Client: The target is an EfeO-type cupredoxin-like domain-containing protein from the Terrabacteria group.

Target sequence: MAAISMLVLPGRGSLAAAAQFDSKFDKKCLAAPANQAFTIDFTNLDRGIPHNVSIYEDQTASKTFFKGELIDGPGKTTYSVQGLPAGTFFFRCDPHPDMNGTFIAG

Starting nanobody, numbered sequentially: QVQLQESGGGLVQPGGSLRLSCAASGDISKYLYAGWYRQSPGKQRELVATILISGDTWHVYSVKGRFTISRENAKNAWYLQMNSLKPEDTGVYYCHAYRSPRNHSWGQGTQVTVSS

Predicted starting complex, target first:
Amino acid sequence: MAAISMLVLPGRGSLAAAAQFDSKFDKKCLAAPANQAFTIDFTNLDRGIPHNVSIYEDQTASKTFFKGELIDGPGKTTYSVQGLPAGTFFFRCDPHPDMNGTFIAG
Amino acid sequence: QVQLQESGGGLVQPGGSLRLSCAASGDISKYLYAGWYRQSPGKQRELVATILISGDTWHVYSVKGRFTISRENAKNAWYLQMNSLKPEDTGVYYCHAYRSPRNHSWGQGTQVTVSS
Repeated sequence: MAAISMLVLPGRGSLAAAAQFDSKFDKKCLAAPANQAFTIDFTNLDRGIPHNVSIYEDQTASKTFFKGELIDGPGKTTYSVQGLPAGTFFFRCDPHPDMNGTFIAG
Repeated sequence: QVQLQESGGGLVQPGGSLRLSCAASGDISKYLYAGWYRQSPGKQRELVATILISGDTWHVYSVKGRFTISRENAKNAWYLQMNSLKPEDTGVYYCHAYRSPRNHSWGQGTQVTVSS
């Protein structure tokens, strides 16, 4: 469920996401302007558990738009993501498919 | 919850190879992922490689092209093939297997020493 859309500045936009204990994201919806590069500041608070953020066309994860590196917890990284076409996309933690949400490019 | 036992470590010269095994006490086919970690003297434990239930793998940059993680469900085991070993690969290697937030296990570790 996408509860809130966030807008970021073109070319310098940054999103924040965290993997919390119990292998859950702190957000269920992420958003960025379409066709513009942005970053995701990802924090993994889940000690001893690897997490990432990847962006796919839909929940089948058959078409990849971005595949983030795994990081072990505790730790953080910054993902550089090329622009996505306008639309609705699916983000998830690849090791934990039930950790997911909606990414909106618009 | 399975018990994990690493084996295959040892002393090897630079450029050599070792194959680590992580044997599980039970069926591993439902585990979402397993990983190999290492801890060098005076350093924090670091993730080295991960294999997902899908078969997808990930390897840390410093070992990419030299190490390969794999899984053999029929033998209830995961493996780390380590080629072109370097002194900086020295450390205790641990296996971690994850089925669910409340069902994941660590092995006790196996020593790998790379020295001339």

Consultant: Every structure and binding outcome here is a computed prediction, with nothing measured.

Client: Does binding get worse or better with L32→I in the nanobody?

Consultant: Much worse, most likely. L32 in CDR1 only grazes the target's P95, yet with isoleucine no reliable binding arrangement emerges. So faint a contact does not explain the loss; branching next to the backbone may disturb the loop.

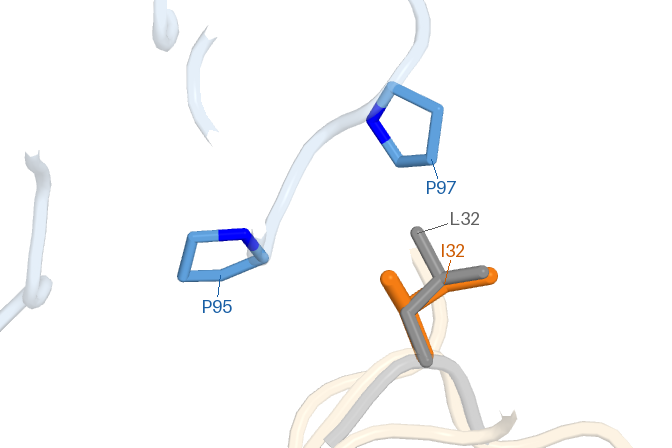
L32→I laid onto the reference pose near target P95 and P97, with the old side chain gray, the new one orange and target residues blue. Here and below, any dashes link polar atoms that lie close in one sampled model; the text goes by what most predictions agree on, which may be fewer bonds.

Client: Does Y33→F strengthen binding?

Consultant: Yes, it is predicted to. Y33 in CDR1 rests against the target's P50, P95 and H96 and hydrogen-bonds to H96. Phenylalanine gives up that bond but keeps the packing, which suggests this proline-rich patch values the ring more than the hydroxyl. This candidate becomes the reference.

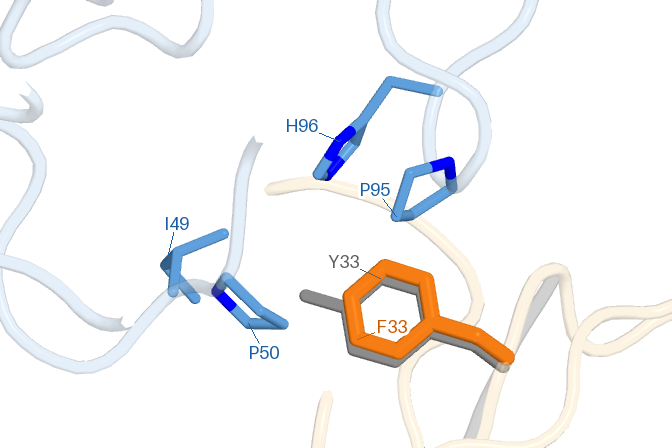
Y33→F beside target I49, P50, P95 and H96.

Client: Would Y98→F hurt how the binder sticks?

Consultant: Yes, it's predicted to hurt badly. In the reference, Y98 of CDR3 lies against the target's I49 and H96 and hydrogen-bonds to H96. With phenylalanine, the complex has no dependable pose. Unlike the hydroxyl at binder position 33, this one appears to matter.

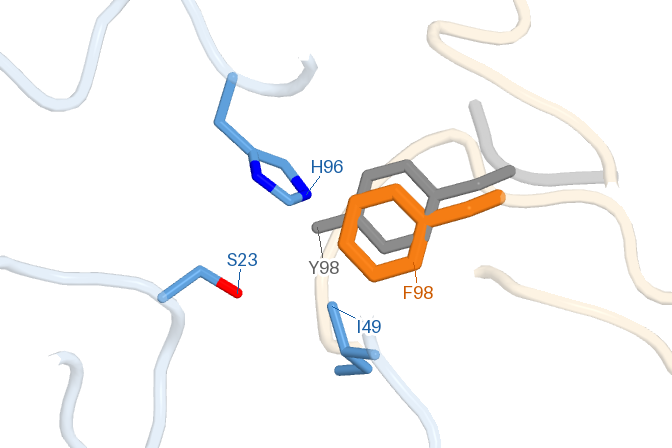
Y98→F beside target S23, I49 and H96.

Client: Predict the consequence of T50→S/Y98→R for target engagement.

Consultant: Probably far weaker engagement, with no convincing pose. T50 in CDR2 touches the target's L70, and serine lacks its methyl group. Arginine replaces the Y98 ring on target I49 and H96 with a flexible, charged chain. Either substitution could be responsible.

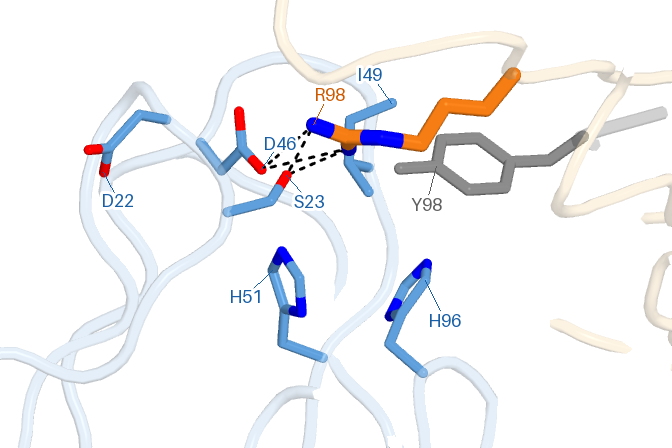
Y98→R amid target D22, S23, D46, I49, H51 and H96.

Client: Is binding lost with F33→I?

Consultant: Yes, predicted binding declines steeply, and the binder finds no settled placement. Isoleucine is also hydrophobic, but it probably cannot cover target P50, P95 and H96 as a flat ring does.

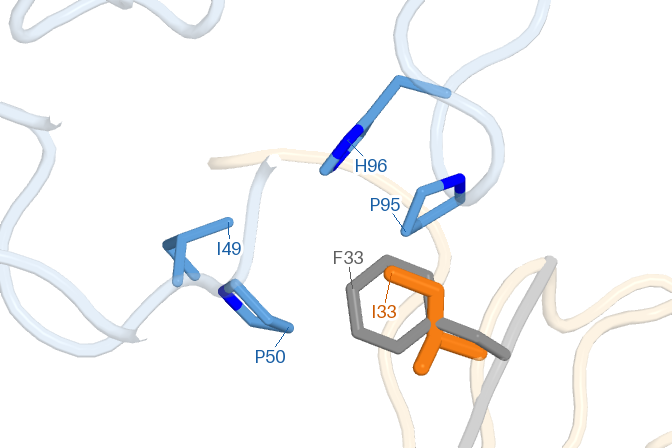
F33→I laid onto the reference pose, with target I49, P50, P95 and H96.

Client: What happens when the binder carries D56→E?

Consultant: Binding probably stays level. Either acid at this CDR2 position forms a salt bridge with the target's K67, so the extra length seems tolerated. Binder Y98 also picks up a hydrogen bond to target S23, without evident benefit. The reference keeps D56.

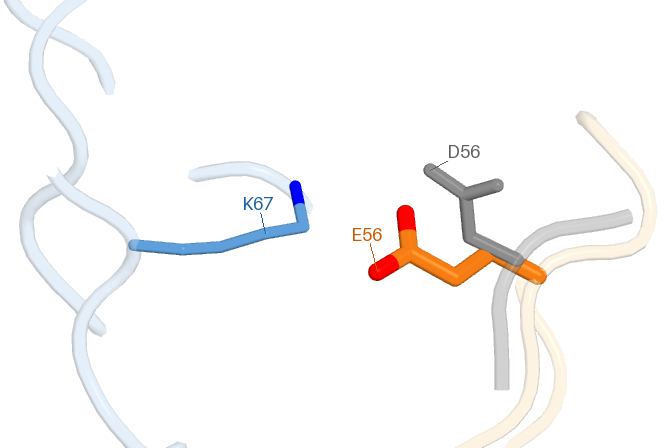
D56→E beside target K67.

Client: Can you tell me whether binding gets worse or better with P101→R/H104→Q?

Consultant: Better, most likely. Both sit in CDR3. P101 has no steady contact with the target, whereas arginine forms a salt bridge with D46, hydrogen-bonds to S23 and the F21 backbone, and lies along D22 and I49. Its long, positive side chain suits these acidic, polar surroundings. Position 104 only brushes target I49, before and after.

Elsewhere, binder L47 meets target P50, and binder W58 gains a hydrogen bond to E69 while losing its packing on K67 and D94. Binder Y37 loses its hydrogen bond to target D72. The contacts point to arginine, though this candidate cannot separate the substitutions. Both enter the reference.

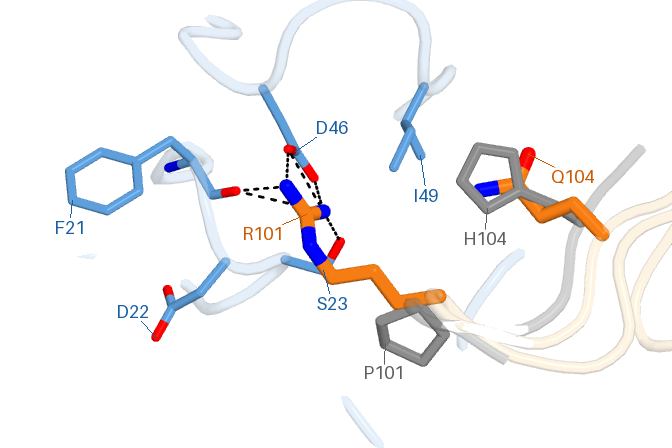
P101→R/H104→Q with target F21, D22, S23, D46 and I49.

Client: Does R101→M strengthen binding?

Consultant: No, predicted binding gets much weaker. Methionine is long but uncharged, and it retains only the contact with target D22. The salt bridge, hydrogen bonds and I49 packing vanish. With Q104 unchanged, this isolates the arginine as important to the reference.

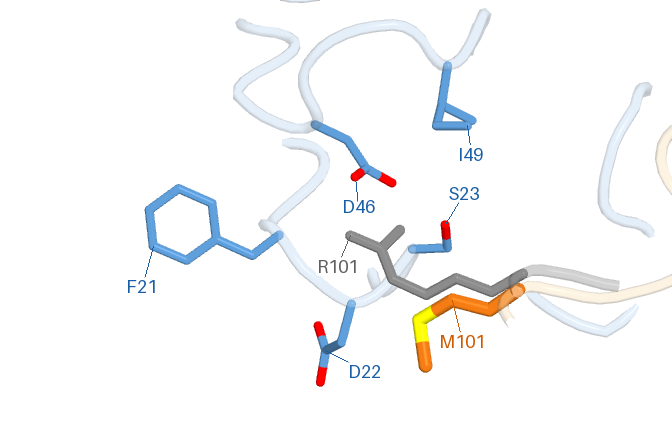
R101→M with target F21, D22, S23, D46 and I49.

Client: Would W58→F hurt binding?

Consultant: No, it should help, actually. W58 in CDR2 hydrogen-bonds to the target's E69 and leans on L70. Phenylalanine drops the bond but nestles against K67, L70 and D94, so the smaller ring may fit better. In the framework, Y37 regains its hydrogen bond to target D72, and L47 shifts from target P50 to L70. This is the new reference.

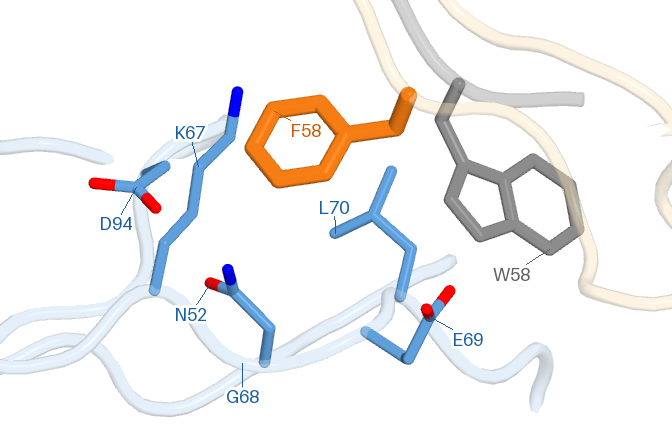
W58→F among target N52, K67, G68, E69, L70 and D94.

Client: What is the consequence of Y98→N/R101→V for engagement?

Consultant: Probably much weaker engagement, and no trustworthy pose. Asparagine removes the ring on target I49 and H96, while short, nonpolar valine cannot reproduce arginine's bonds to F21, S23 and D46. Both CDR3 anchors change together, so their shares of the loss are unclear.

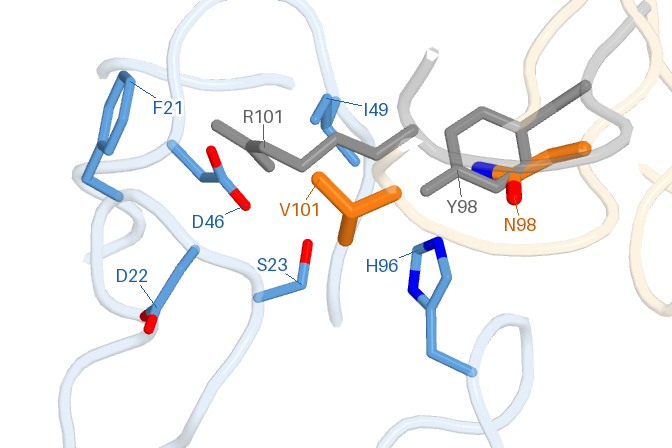
Y98→N/R101→V with target F21, D22, S23, D46, I49 and H96.

Client: Is binding lost with F58→Y/Y98→F?

Consultant: Yes, it is expected to decline sharply. Y58 keeps the packing on target K67, L70 and D94 and adds a hydrogen bond to D94, though binder L47 loses touch with L70. F98 still rests on target I49 and H96 but cannot form tyrosine's hydrogen bond. Since Y98→F alone fared badly in an earlier reference, it is the likelier cause, and Y58 cannot be judged separately.

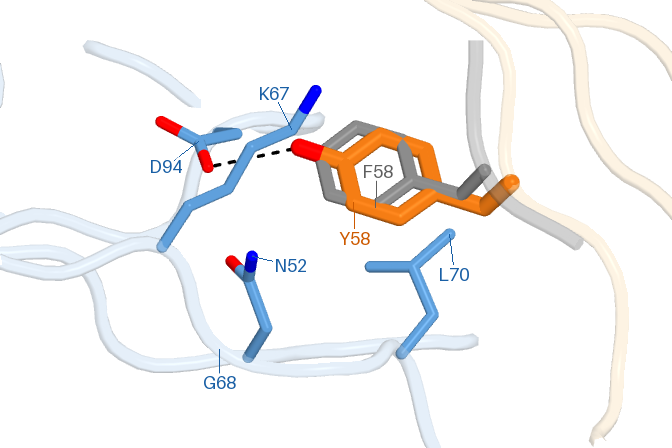
F58→Y with target N52, K67, G68, L70 and D94.

Client: What happens to binding with L32→F/L52→Y?

Consultant: It probably deteriorates greatly, leaving no credible pose. L32 skims the target's P95, and L52 in CDR2 sits against D94 and P95. Larger rings might crowd that loop, but neither substitution is tested alone.

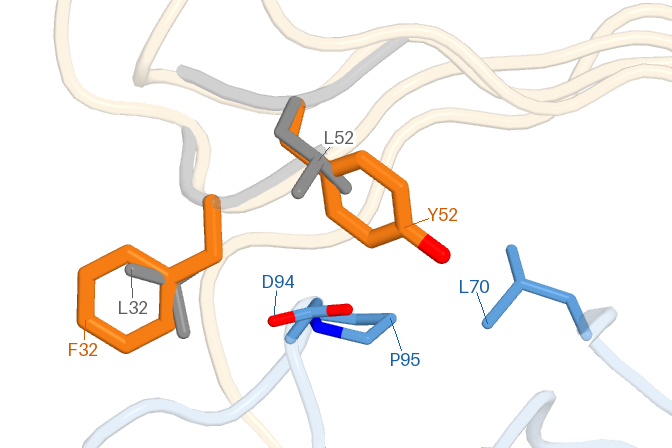
L32→F/L52→Y laid onto the reference pose, with target L70, D94 and P95.

Client: Is binding worse or better with Y98→N by itself?

Consultant: Far worse, most likely, with no reliable pose even though R101 remains. Asparagine can form hydrogen bonds, but it is probably too short to reach target H96 and cover I49 as tyrosine does. Together with the phenylalanine result, this suggests the position needs both ring and hydroxyl.

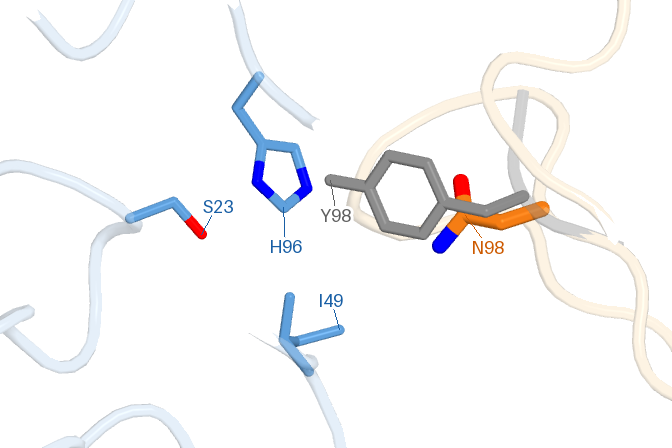
Y98→N beside target S23, I49 and H96.

Client: Does F58→H/R101→K strengthen binding?

Consultant: No, it gets weaker in the prediction. Histidine keeps contact with target K67 and L70 but not D94. Lysine preserves the D46 salt bridge, the bond to the F21 backbone and the I49 packing, while losing S23 and D22. Each seems a partial stand-in, and the decline could come from either or both.

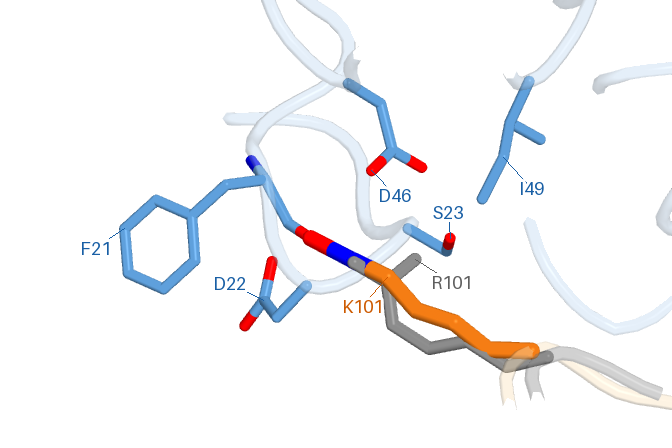
R101→K with target F21, D22, S23, D46 and I49.

Client: Would F33→N hurt how the binder sticks?

Consultant: Yes, it's predicted to hurt a great deal. The ring's packing on target P50, P95 and H96 disappears, and the binder adopts a different pose. There, asparagine hydrogen-bonds to target R92 and the D94 backbone and touches P97. Those polar contacts apparently do not make up for the original fit.

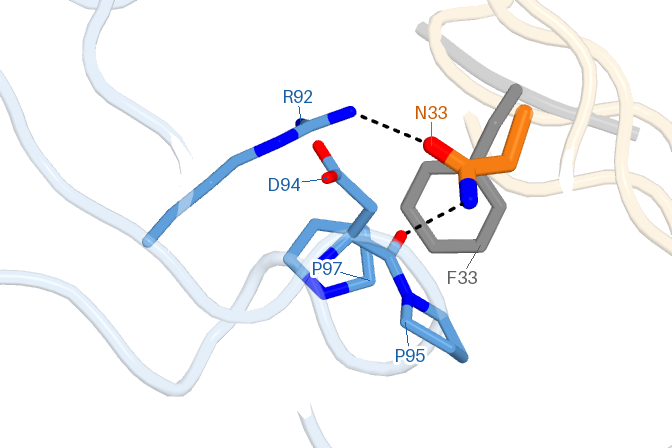
F33→N with the reference binder laid onto the new pose, near target R92, D94, P95 and P97.

Client: Predict the consequence of T57→D.

Consultant: Probably far weaker engagement, without a dependable pose. T57 in CDR2 hydrogen-bonds to the target's K67 through its backbone, which aspartate could also do, so the contacts leave this unexplained. Threonine may help hold the local backbone in shape.

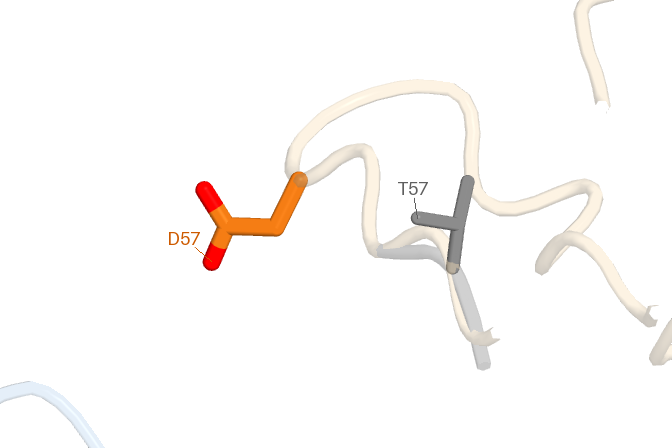
T57→D laid onto the reference pose, with no target residue close enough to draw.

Client: Is binding lost with F58→Q?

Consultant: Yes, predicted binding falls a long way. Glutamine touches the target's L70 and hydrogen-bonds to its backbone, but gives up the packing on K67 and D94. A new hydrogen bond seems a poor trade for the ring's broad surface.

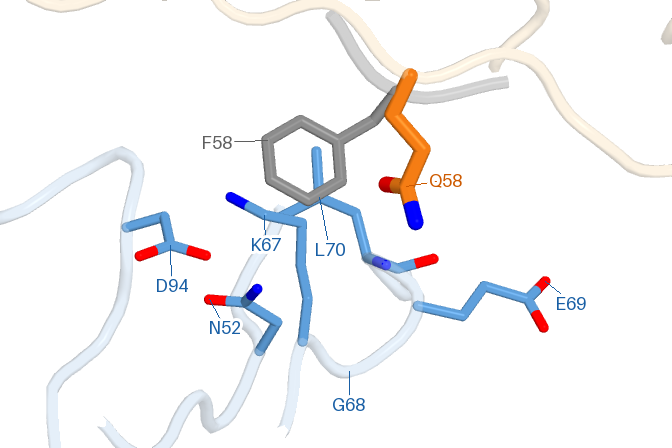
F58→Q among target N52, K67, G68, E69, L70 and D94.

Client: What happens when the binder carries F58→T?

Consultant: Binding probably deteriorates severely. Threonine reaches only target L70, again leaving K67 and D94 uncovered. It is likely too small to span the site.

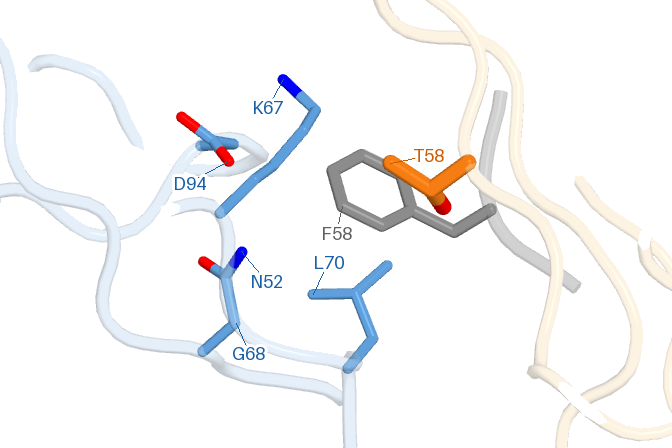
F58→T with target N52, K67, G68, L70 and D94.

Client: Which design comes out best overall?

Consultant: The one carrying Y33→F/W58→F/P101→R/H104→Q. It is predicted to bind far better than the starting nanobody, and its modelled interface is well defined.

Its sequence is: QVQLQESGGGLVQPGGSLRLSCAASGDISKYLFAGWYRQSPGKQRELVATILISGDTFHVYSVKGRFTISRENAKNAWYLQMNSLKPEDTGVYYCHAYRSRRNQSWGQGTQVTVSS

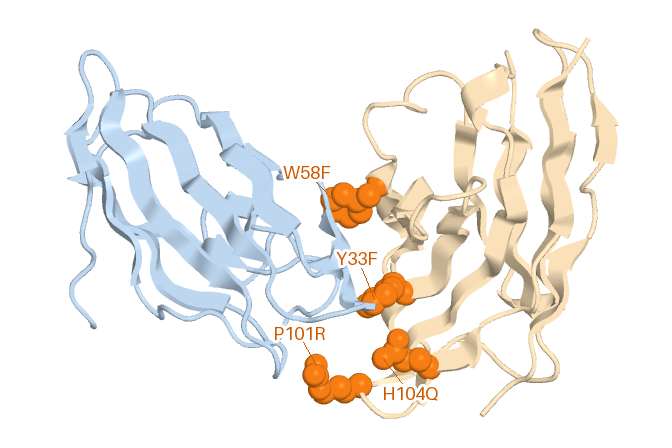
The whole final complex, with the target pale blue, the binder pale orange and the side chains that differ from the start as orange spheres.

Client: What does this target want from a binder?

Consultant: The predictions favor three aromatic side chains and an arginine. Phenylalanine at binder position 33 covers target P50, P95 and H96, and phenylalanine at 58 spans K67, L70 and D94. Both do better than the starting rings, despite giving up a hydrogen bond. Position 98 instead wants tyrosine, which both packs on I49 and H96 and bonds to H96. Arginine at 101 pairs with D46 and bonds to S23 and the F21 backbone.

Around these, binder L47 and T50 rest on target L70, and binder L52 on D94 and P95. Binder Y37 bonds to target D72, and framework K64 pairs with target E69. At binder position 56, either acid serves for the salt bridge to K67.

The predictions argue against replacing the rings with smaller aliphatic or polar side chains, removing the hydroxyl at 98, or putting a nonpolar residue at 101. They also favor leaving L32 and T57 alone, since a residue with little side-chain contact can still be costly to change.